Q: The target is a putative iron-responsive transcriptional regulator from Pseudoramibacter alactolyticus, possibly just one domain: MLITRKTDYAIRLLRGIADGGKKKIPVLAENEQVPRPFAYKITKKLQQAGIVAVGRGAAGGTSLNRPLAAFTLLDLLRALDDYPTVTACTRAPYHCDWCEHHRMACCAHQHMSQIQRRLEAELAAHTLQAVIFDPPDHDDPPMRVPAPREAP

The starting design is a 92-residue minibinder: GISAEELAARLRELAAATDDPERKEEYLSVVRAVNGEAPDFTREDFDELIALQREDLAAVREMGEGDEEDVMMAENYAAAVRILERRRREVQ

The two are predicted to dock like this:
Amino acid sequence: MLITRKTDYAIRLLRGIADGGKKKIPVLAENEQVPRPFAYKITKKLQQAGIVAVGRGAAGGTSLNRPLAAFTLLDLLRALDDYPTVTACTRAPYHCDWCEHHRMACCAHQHMSQIQRRLEAELAAHTLQAVIFDPPDHDDPPMRVPAPREAP
Amino acid sequence: GISAEELAARLRELAAATDDPERKEEYLSVVRAVNGEAPDFTREDFDELIALQREDLAAVREMGEGDEEDVMMAENYAAAVRILERRRREVQ
Repeated sequence: MLITRKTDYAIRLLRGIADGGKKKIPVLAENEQVPRPFAYKITKKLQQAGIVAVGRGAAGGTSLNRPLAAFTLLDLLRALDDYPTVTACTRAPYHCDWCEHHRMACCAHQHMSQIQRRLEAELAAHTLQAVIFDPPDHDDPPMRVPAPREAP
Repeated sequence: GISAEELAARLRELAAATDDPERKEEYLSVVRAVNGEAPDFTREDFDELIALQREDLAAVREMGEGDEEDVMMAENYAAAVRILERRRREVQ
């Protein structure tokens, strides 16, 4: 699965502070139905990546450093160390024993690297604001309004 | 399992490493309780703290990714439950 439970929990926590408010992590976790150990673990990762700030002292709480529109899904996945790779050979830093042994460039590695860059570009095209709040741009069938019915 | 002294040392280290004041106090309140340094704790206070450790332990066991942090959390929560139950039985 490309998107993990950790990513789903992070999206829930970010939704809970999207209004720009500062919230205590136990309250945020309860409101967004994220288990407390993972709310703390994820918030720490988001803080380390600069996505959220955690206040010290009695006025503490968690808040966004910048609006959600300033961050992408790729930024989130990198912050969580949940960064998807197509294969092991596309993850940097990479060392391939086969290529080293044969002293050859690997055509498969070159293709998979190009695929990896395109995946990254697609993930970076989705802001967290859009992911959390905006419907996607493709057309859904219009919802049909039920015709009035006589009771049976 | 790990001793009360080892658990307390681990939790103090975690408390020192966290910026979040709520998490820091959560760690330190368990430290005080496992070390017998919570003289005002009633049996009900121990029951509440134990229930929180059990709930968090269950969450890590069911939903954890099995990485080093999850393994450490589960070990710490399980030890806290054992030691706090012993301390609870010592309350007059």

What does the site look like?

A: All structures and binding effects here are computed, not measured. The site is largely helical and rich in positive charge, including target R5, K6, K24, R36, K41, K44 and R56. Target P35, P37, F38 and Y40 offer packing surfaces. The binder meets it with helices 2, 3 and 4 and adjoining loops.

Q: Taking that design as the incumbent, would the E22D, E65A variant outcompete it?

A: Plausibly not; the predictions look evenly matched, so neither mutation is kept. In helix 2, the shorter D22 retains the salt bridge to target K24 but loses packing against it and target P26. In a loop, A65 gives up a bridge to target K6. That bridge seems dispensable in this setting.

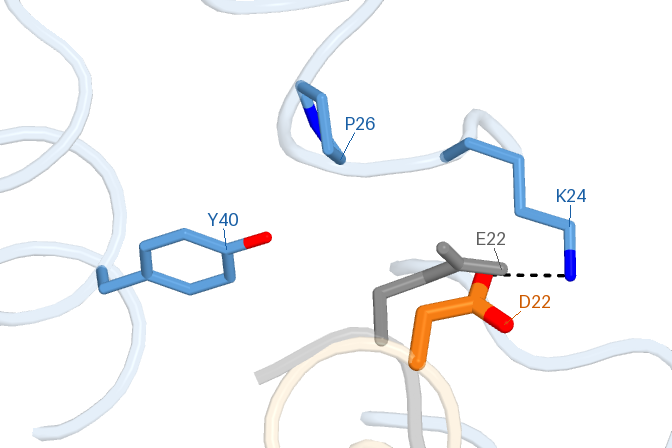
E22D is shown with target K24, P26 and Y40, the old side chain in gray, the new in orange and target residues in blue. These views use one predicted model apiece and draw its polar contacts as dashes; some don't hold up in repeat predictions, and the text doesn't count them.

Q: Tell me if R23H with E26P compromises binding.

A: Yes, predicted binding is compromised. Both original helix 2 residues rest against target Y40, and binder E26 also hydrogen-bonds to it and pairs with target R36. The variant cannot be placed reliably, so its contacts are unknown. Proline may disrupt the helix, but this round doesn't separate the mutations.

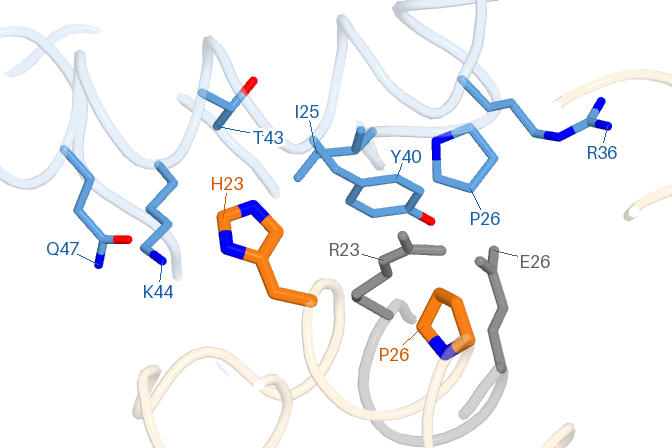
R23H and E26P are shown with target residues including R36, Y40 and K44.

Q: Is E22D with R23E neutral as far as binding goes?

A: No, it's predicted to be beneficial, and this becomes the incumbent. Binder R23 sits near the similarly positive target R36. E23 removes that pairing, stays against target Y40 and gains a salt bridge to target K44. Binder D22 still bridges to target K24. The charge reversal plausibly suits this basic patch, though it isn't tested alone.

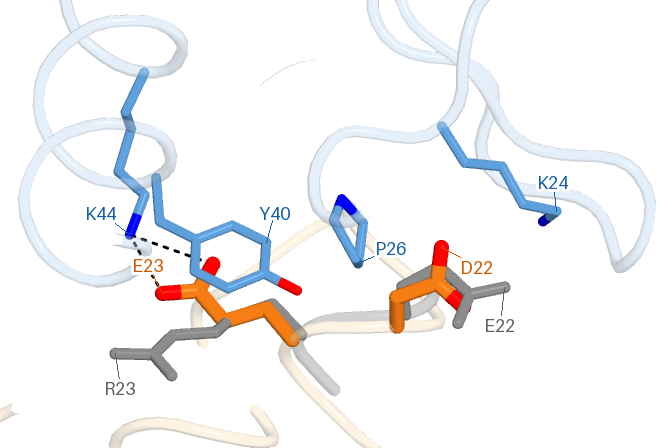
E22D and R23E are shown with target K24, P26, Y40 and K44.

Q: Compared with the incumbent, does the L52A, E65T version have improved binding?

A: No, modelled binding declines. Binder position 52, in helix 3, only grazes target R36 either way. T65 loses the bridge and packing with target K6, while ending a like-charge approach to target D82. Since losing that bridge is tolerated in the first round, reduced support within the binder from L52A may contribute.

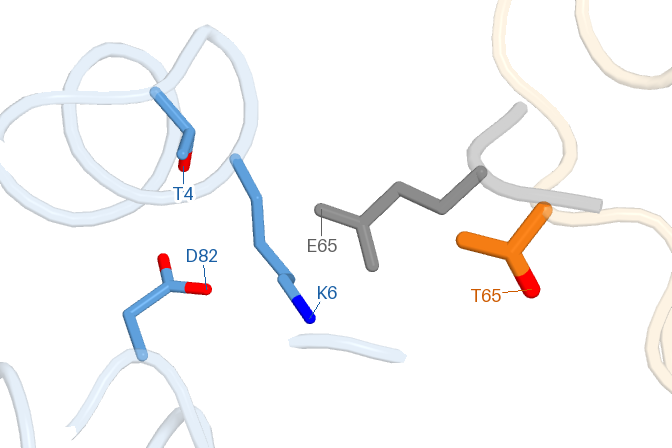
E65T is shown with target T4, K6 and D82.

Q: Classify the effect of E26Y with E62Q on binding as increased, decreased or unchanged.

A: Decreased, by prediction. Binder Y26 finds no lasting contact, forfeiting glutamate's bridge to target R36 and hydrogen bond to target Y40. Binder E23 also loses its bridge to target K44. Position 62, in helix 3, merely brushes target R5 before and after, so the losses around position 26 seem the likelier cause.

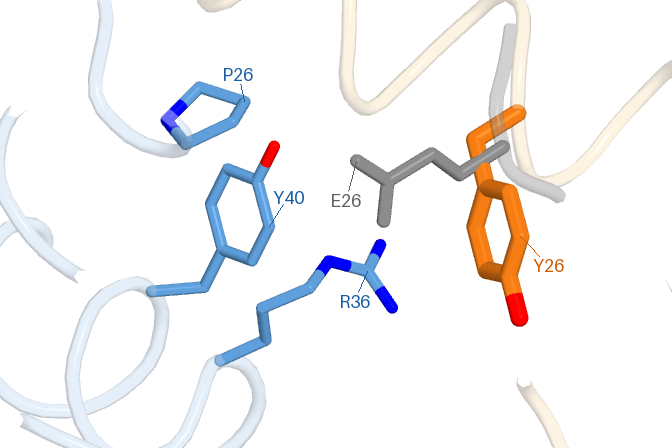
E26Y is shown with target P26, R36 and Y40.

Q: Is the D20M variant predicted to bind more strongly?

A: No, it appears comparable, and the incumbent stays. In this binder loop, aspartate touches target V54, while methionine also reaches target Y40, T43 and K44. Meanwhile binder D22 loses its bridge to target K24, and binder M63 leaves target P35. The gains and losses may cancel.

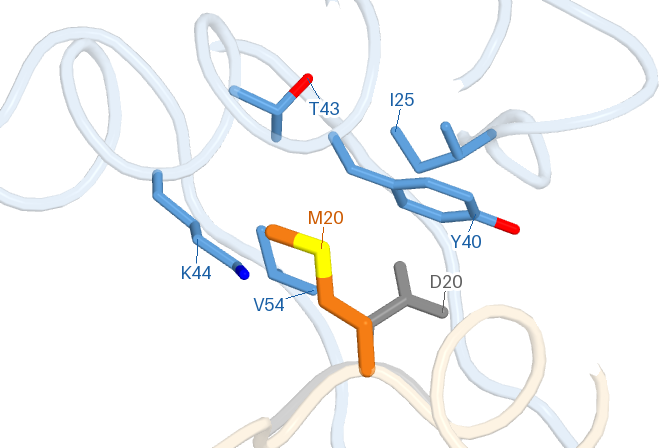
D20M is shown with target I25, Y40, T43, K44 and V54.

Q: Would the E65R variant outcompete the incumbent?

A: No, the prediction is that it would lose. The binder adopts another pose, with R65 against target P26 and near the positive target R36. Replacing the acid beside target K6 with a positive side chain may disfavor the original arrangement.

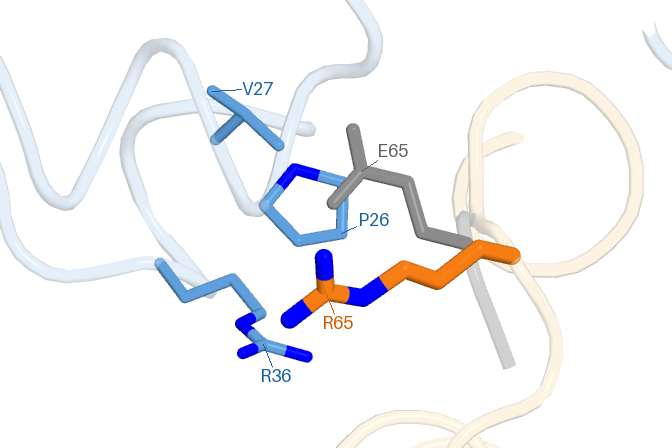
E65R is shown with target P26, V27 and R36, with the old binder laid onto the new pose.

Q: Tell me if D56E compromises binding.

A: Yes, computed binding suffers. Either acid in helix 3 lies against target P37, and binder V60 even gains contact with target F38. The contacts don't explain this decline.

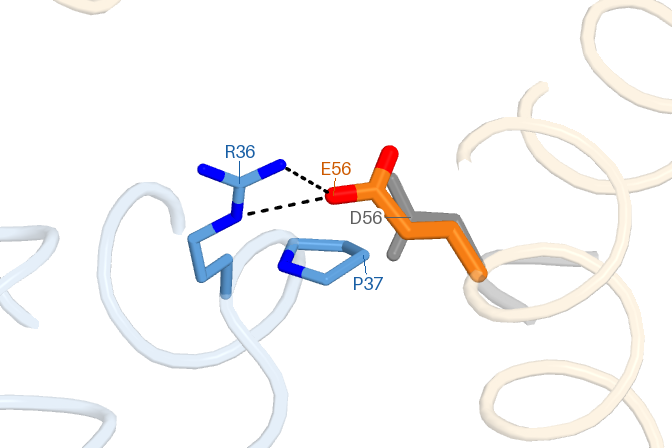
D56E is shown with target R36 and P37.

Q: Is D19E a neutral change?

A: Yes, it's predicted to be neutral, so D19 stays. The longer loop residue preserves the packing and salt bridge with target R56 and adds a hydrogen bond to target Q47. Either acid's length seems acceptable here.

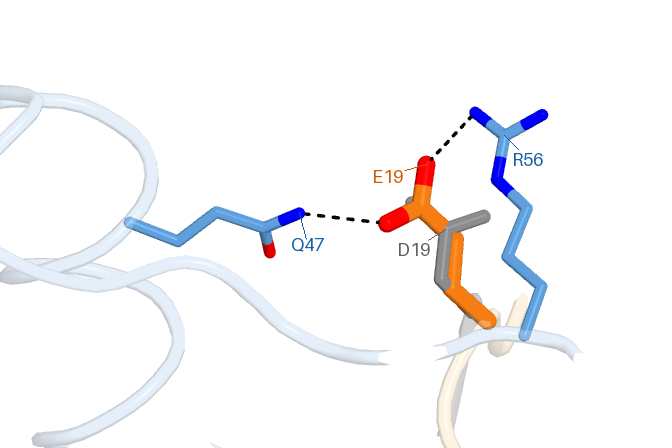
D19E is shown with target Q47 and R56.

Q: Compared with the incumbent, does E65I with D70T improve binding?

A: No, predicted binding declines sharply. The pair removes two acids: E65, which bridges to target K6, and D70 in helix 4, which bridges to target K41. No dependable pose emerges. Losing both charge pairs may be responsible, but each mutation's share is unknown.

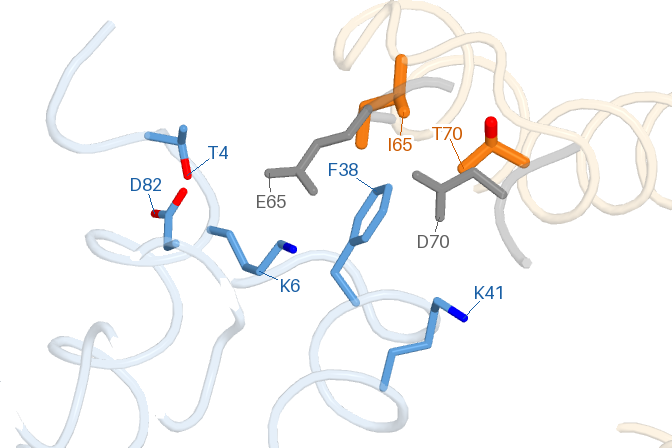
E65I and D70T are shown with target residues including K6, F38 and K41.

Q: Classify the effect of M63E as increased, decreased or unchanged binding.

A: Increased, in the prediction, making this the incumbent. In helix 3, methionine lies against target R5, Y9, P35 and F38. Glutamate keeps that packing except with P35, and adds a salt bridge to target R5 and a hydrogen bond to target Y9. Its carbon stem probably fills much the same space while its charged tip engages polar partners.

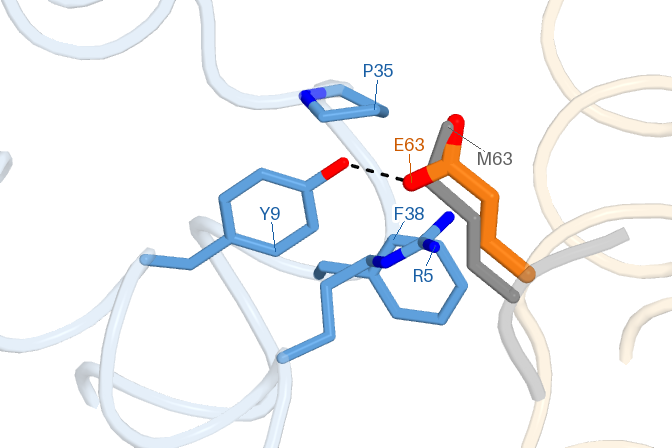
M63E is shown with target R5, Y9, P35 and F38.

Q: Is the Y27A, E55R variant predicted to bind more strongly?

A: Yes, it appears to, and both mutations join the incumbent. Position 27, in helix 2, has no stable target contact either way. Position 55, in helix 3, goes from none to a seemingly unfavorable approach to target R36. Elsewhere, binder D19 gains packing with target V54, and binder D20 with target I25. That loop may settle better, but the mutated residues' own contacts don't explain the gain.

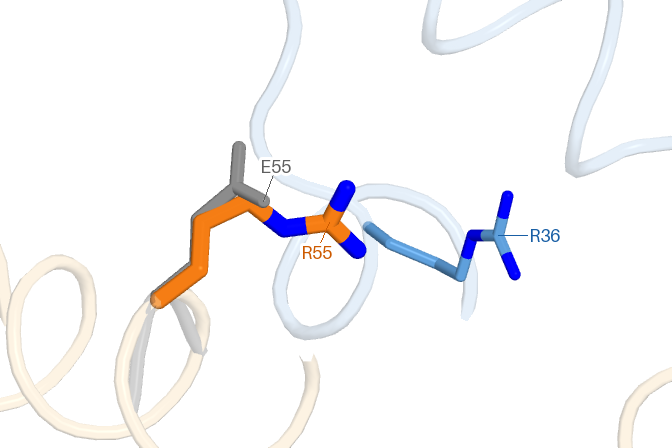
E55R is shown with target R36.

Q: Would the D19Q variant outcompete the incumbent?

A: No, it is expected to lose. Glutamine keeps the hydrogen bond that D19 now makes to target Q47, but loses the bridge to target R56 and packing with target V54 and R56. Binder D22's bridge to target K24 also goes. Since glutamate is tolerated, the missing charge is a likely cause.

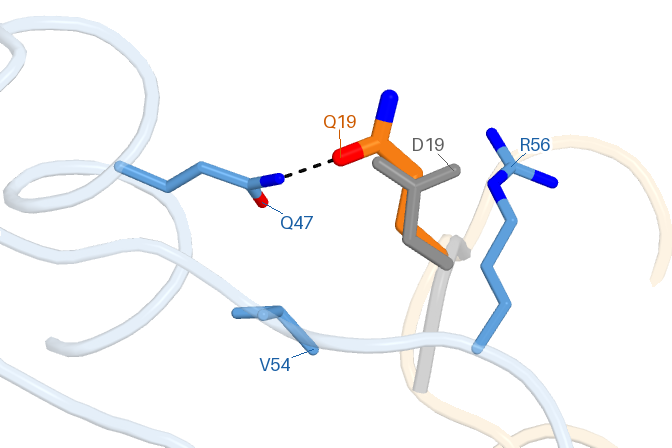
D19Q is shown with target Q47, V54 and R56.

Q: Tell me if E62I with D70N compromises binding.

A: Yes, modelled binding is compromised. Binder position 62 has no persistent target contact in either form. N70 reduces the bridge with target K41 to a hydrogen bond. Binder E69 picks up a bridge to that lysine, but binder E65 loses its own to target K6. This suggests that charge at position 70 matters, without isolating it.

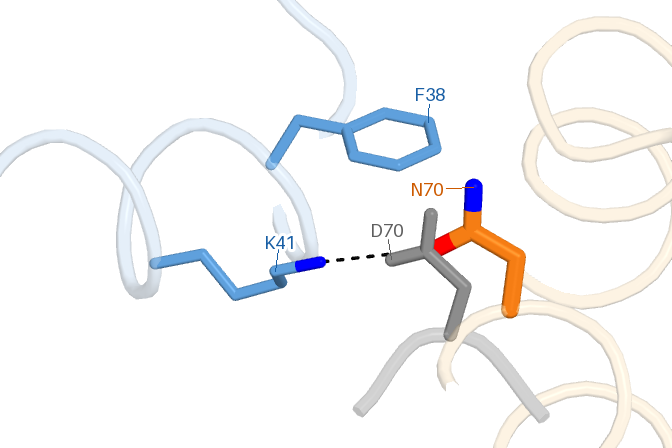
D70N is shown with target F38 and K41.

Q: Is D19N neutral as far as binding goes?

A: No, it's predicted to be strongly detrimental. Asparagine is about aspartate's size but uncharged, and retains only packing with target R56. Binder D20 leaves target V54, while binder D22 and E23 lose their bridges to target K24 and K44. An acid at position 19 plausibly anchors this whole stretch.

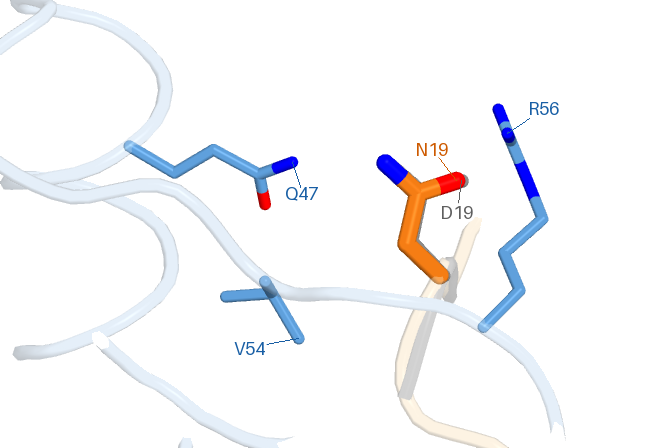
D19N is shown with target Q47, V54 and R56.

Q: Which design comes out best overall?

A: The one carrying E22D, R23E, Y27A, E55R and M63E. It is predicted to bind far better than the start, with a confidently modelled interface. Its sequence is: GISAEELAARLRELAAATDDPDEKEEALSVVRAVNGEAPDFTREDFDELIALQRRDLAAVREEGEGDEEDVMMAENYAAAVRILERRRREVQ

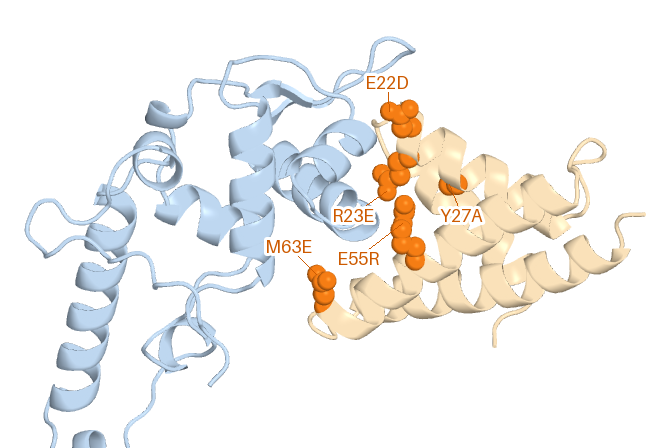
The whole final complex is shown with the target in pale blue, the binder in pale orange and side chains that differ from the start as orange spheres.

Q: What does this target want from a binder?

A: The predictions favor acids placed against its positive side chains. The clearest cases are aspartate or glutamate at binder position 19, facing target R56, and glutamate at 63, beside target R5 and Y9, although the final model lacks that R5 salt bridge. Binder E23, E26 and D70 pair with target K44, R36 and K41 respectively, with support only from double mutations. Binder D22, E65 and D67 add further bridges, while binder D56, A59, V60 and Y77 cover target P35 and P37.

The predictions disfavor amides at binder position 19, arginine at 65, glutamate at 56, and the combinations that replace E26 or D70. Extra packing need not help, as D20M shows, and charge matching isn't the whole story, since the favored design places binder R55 near target R36.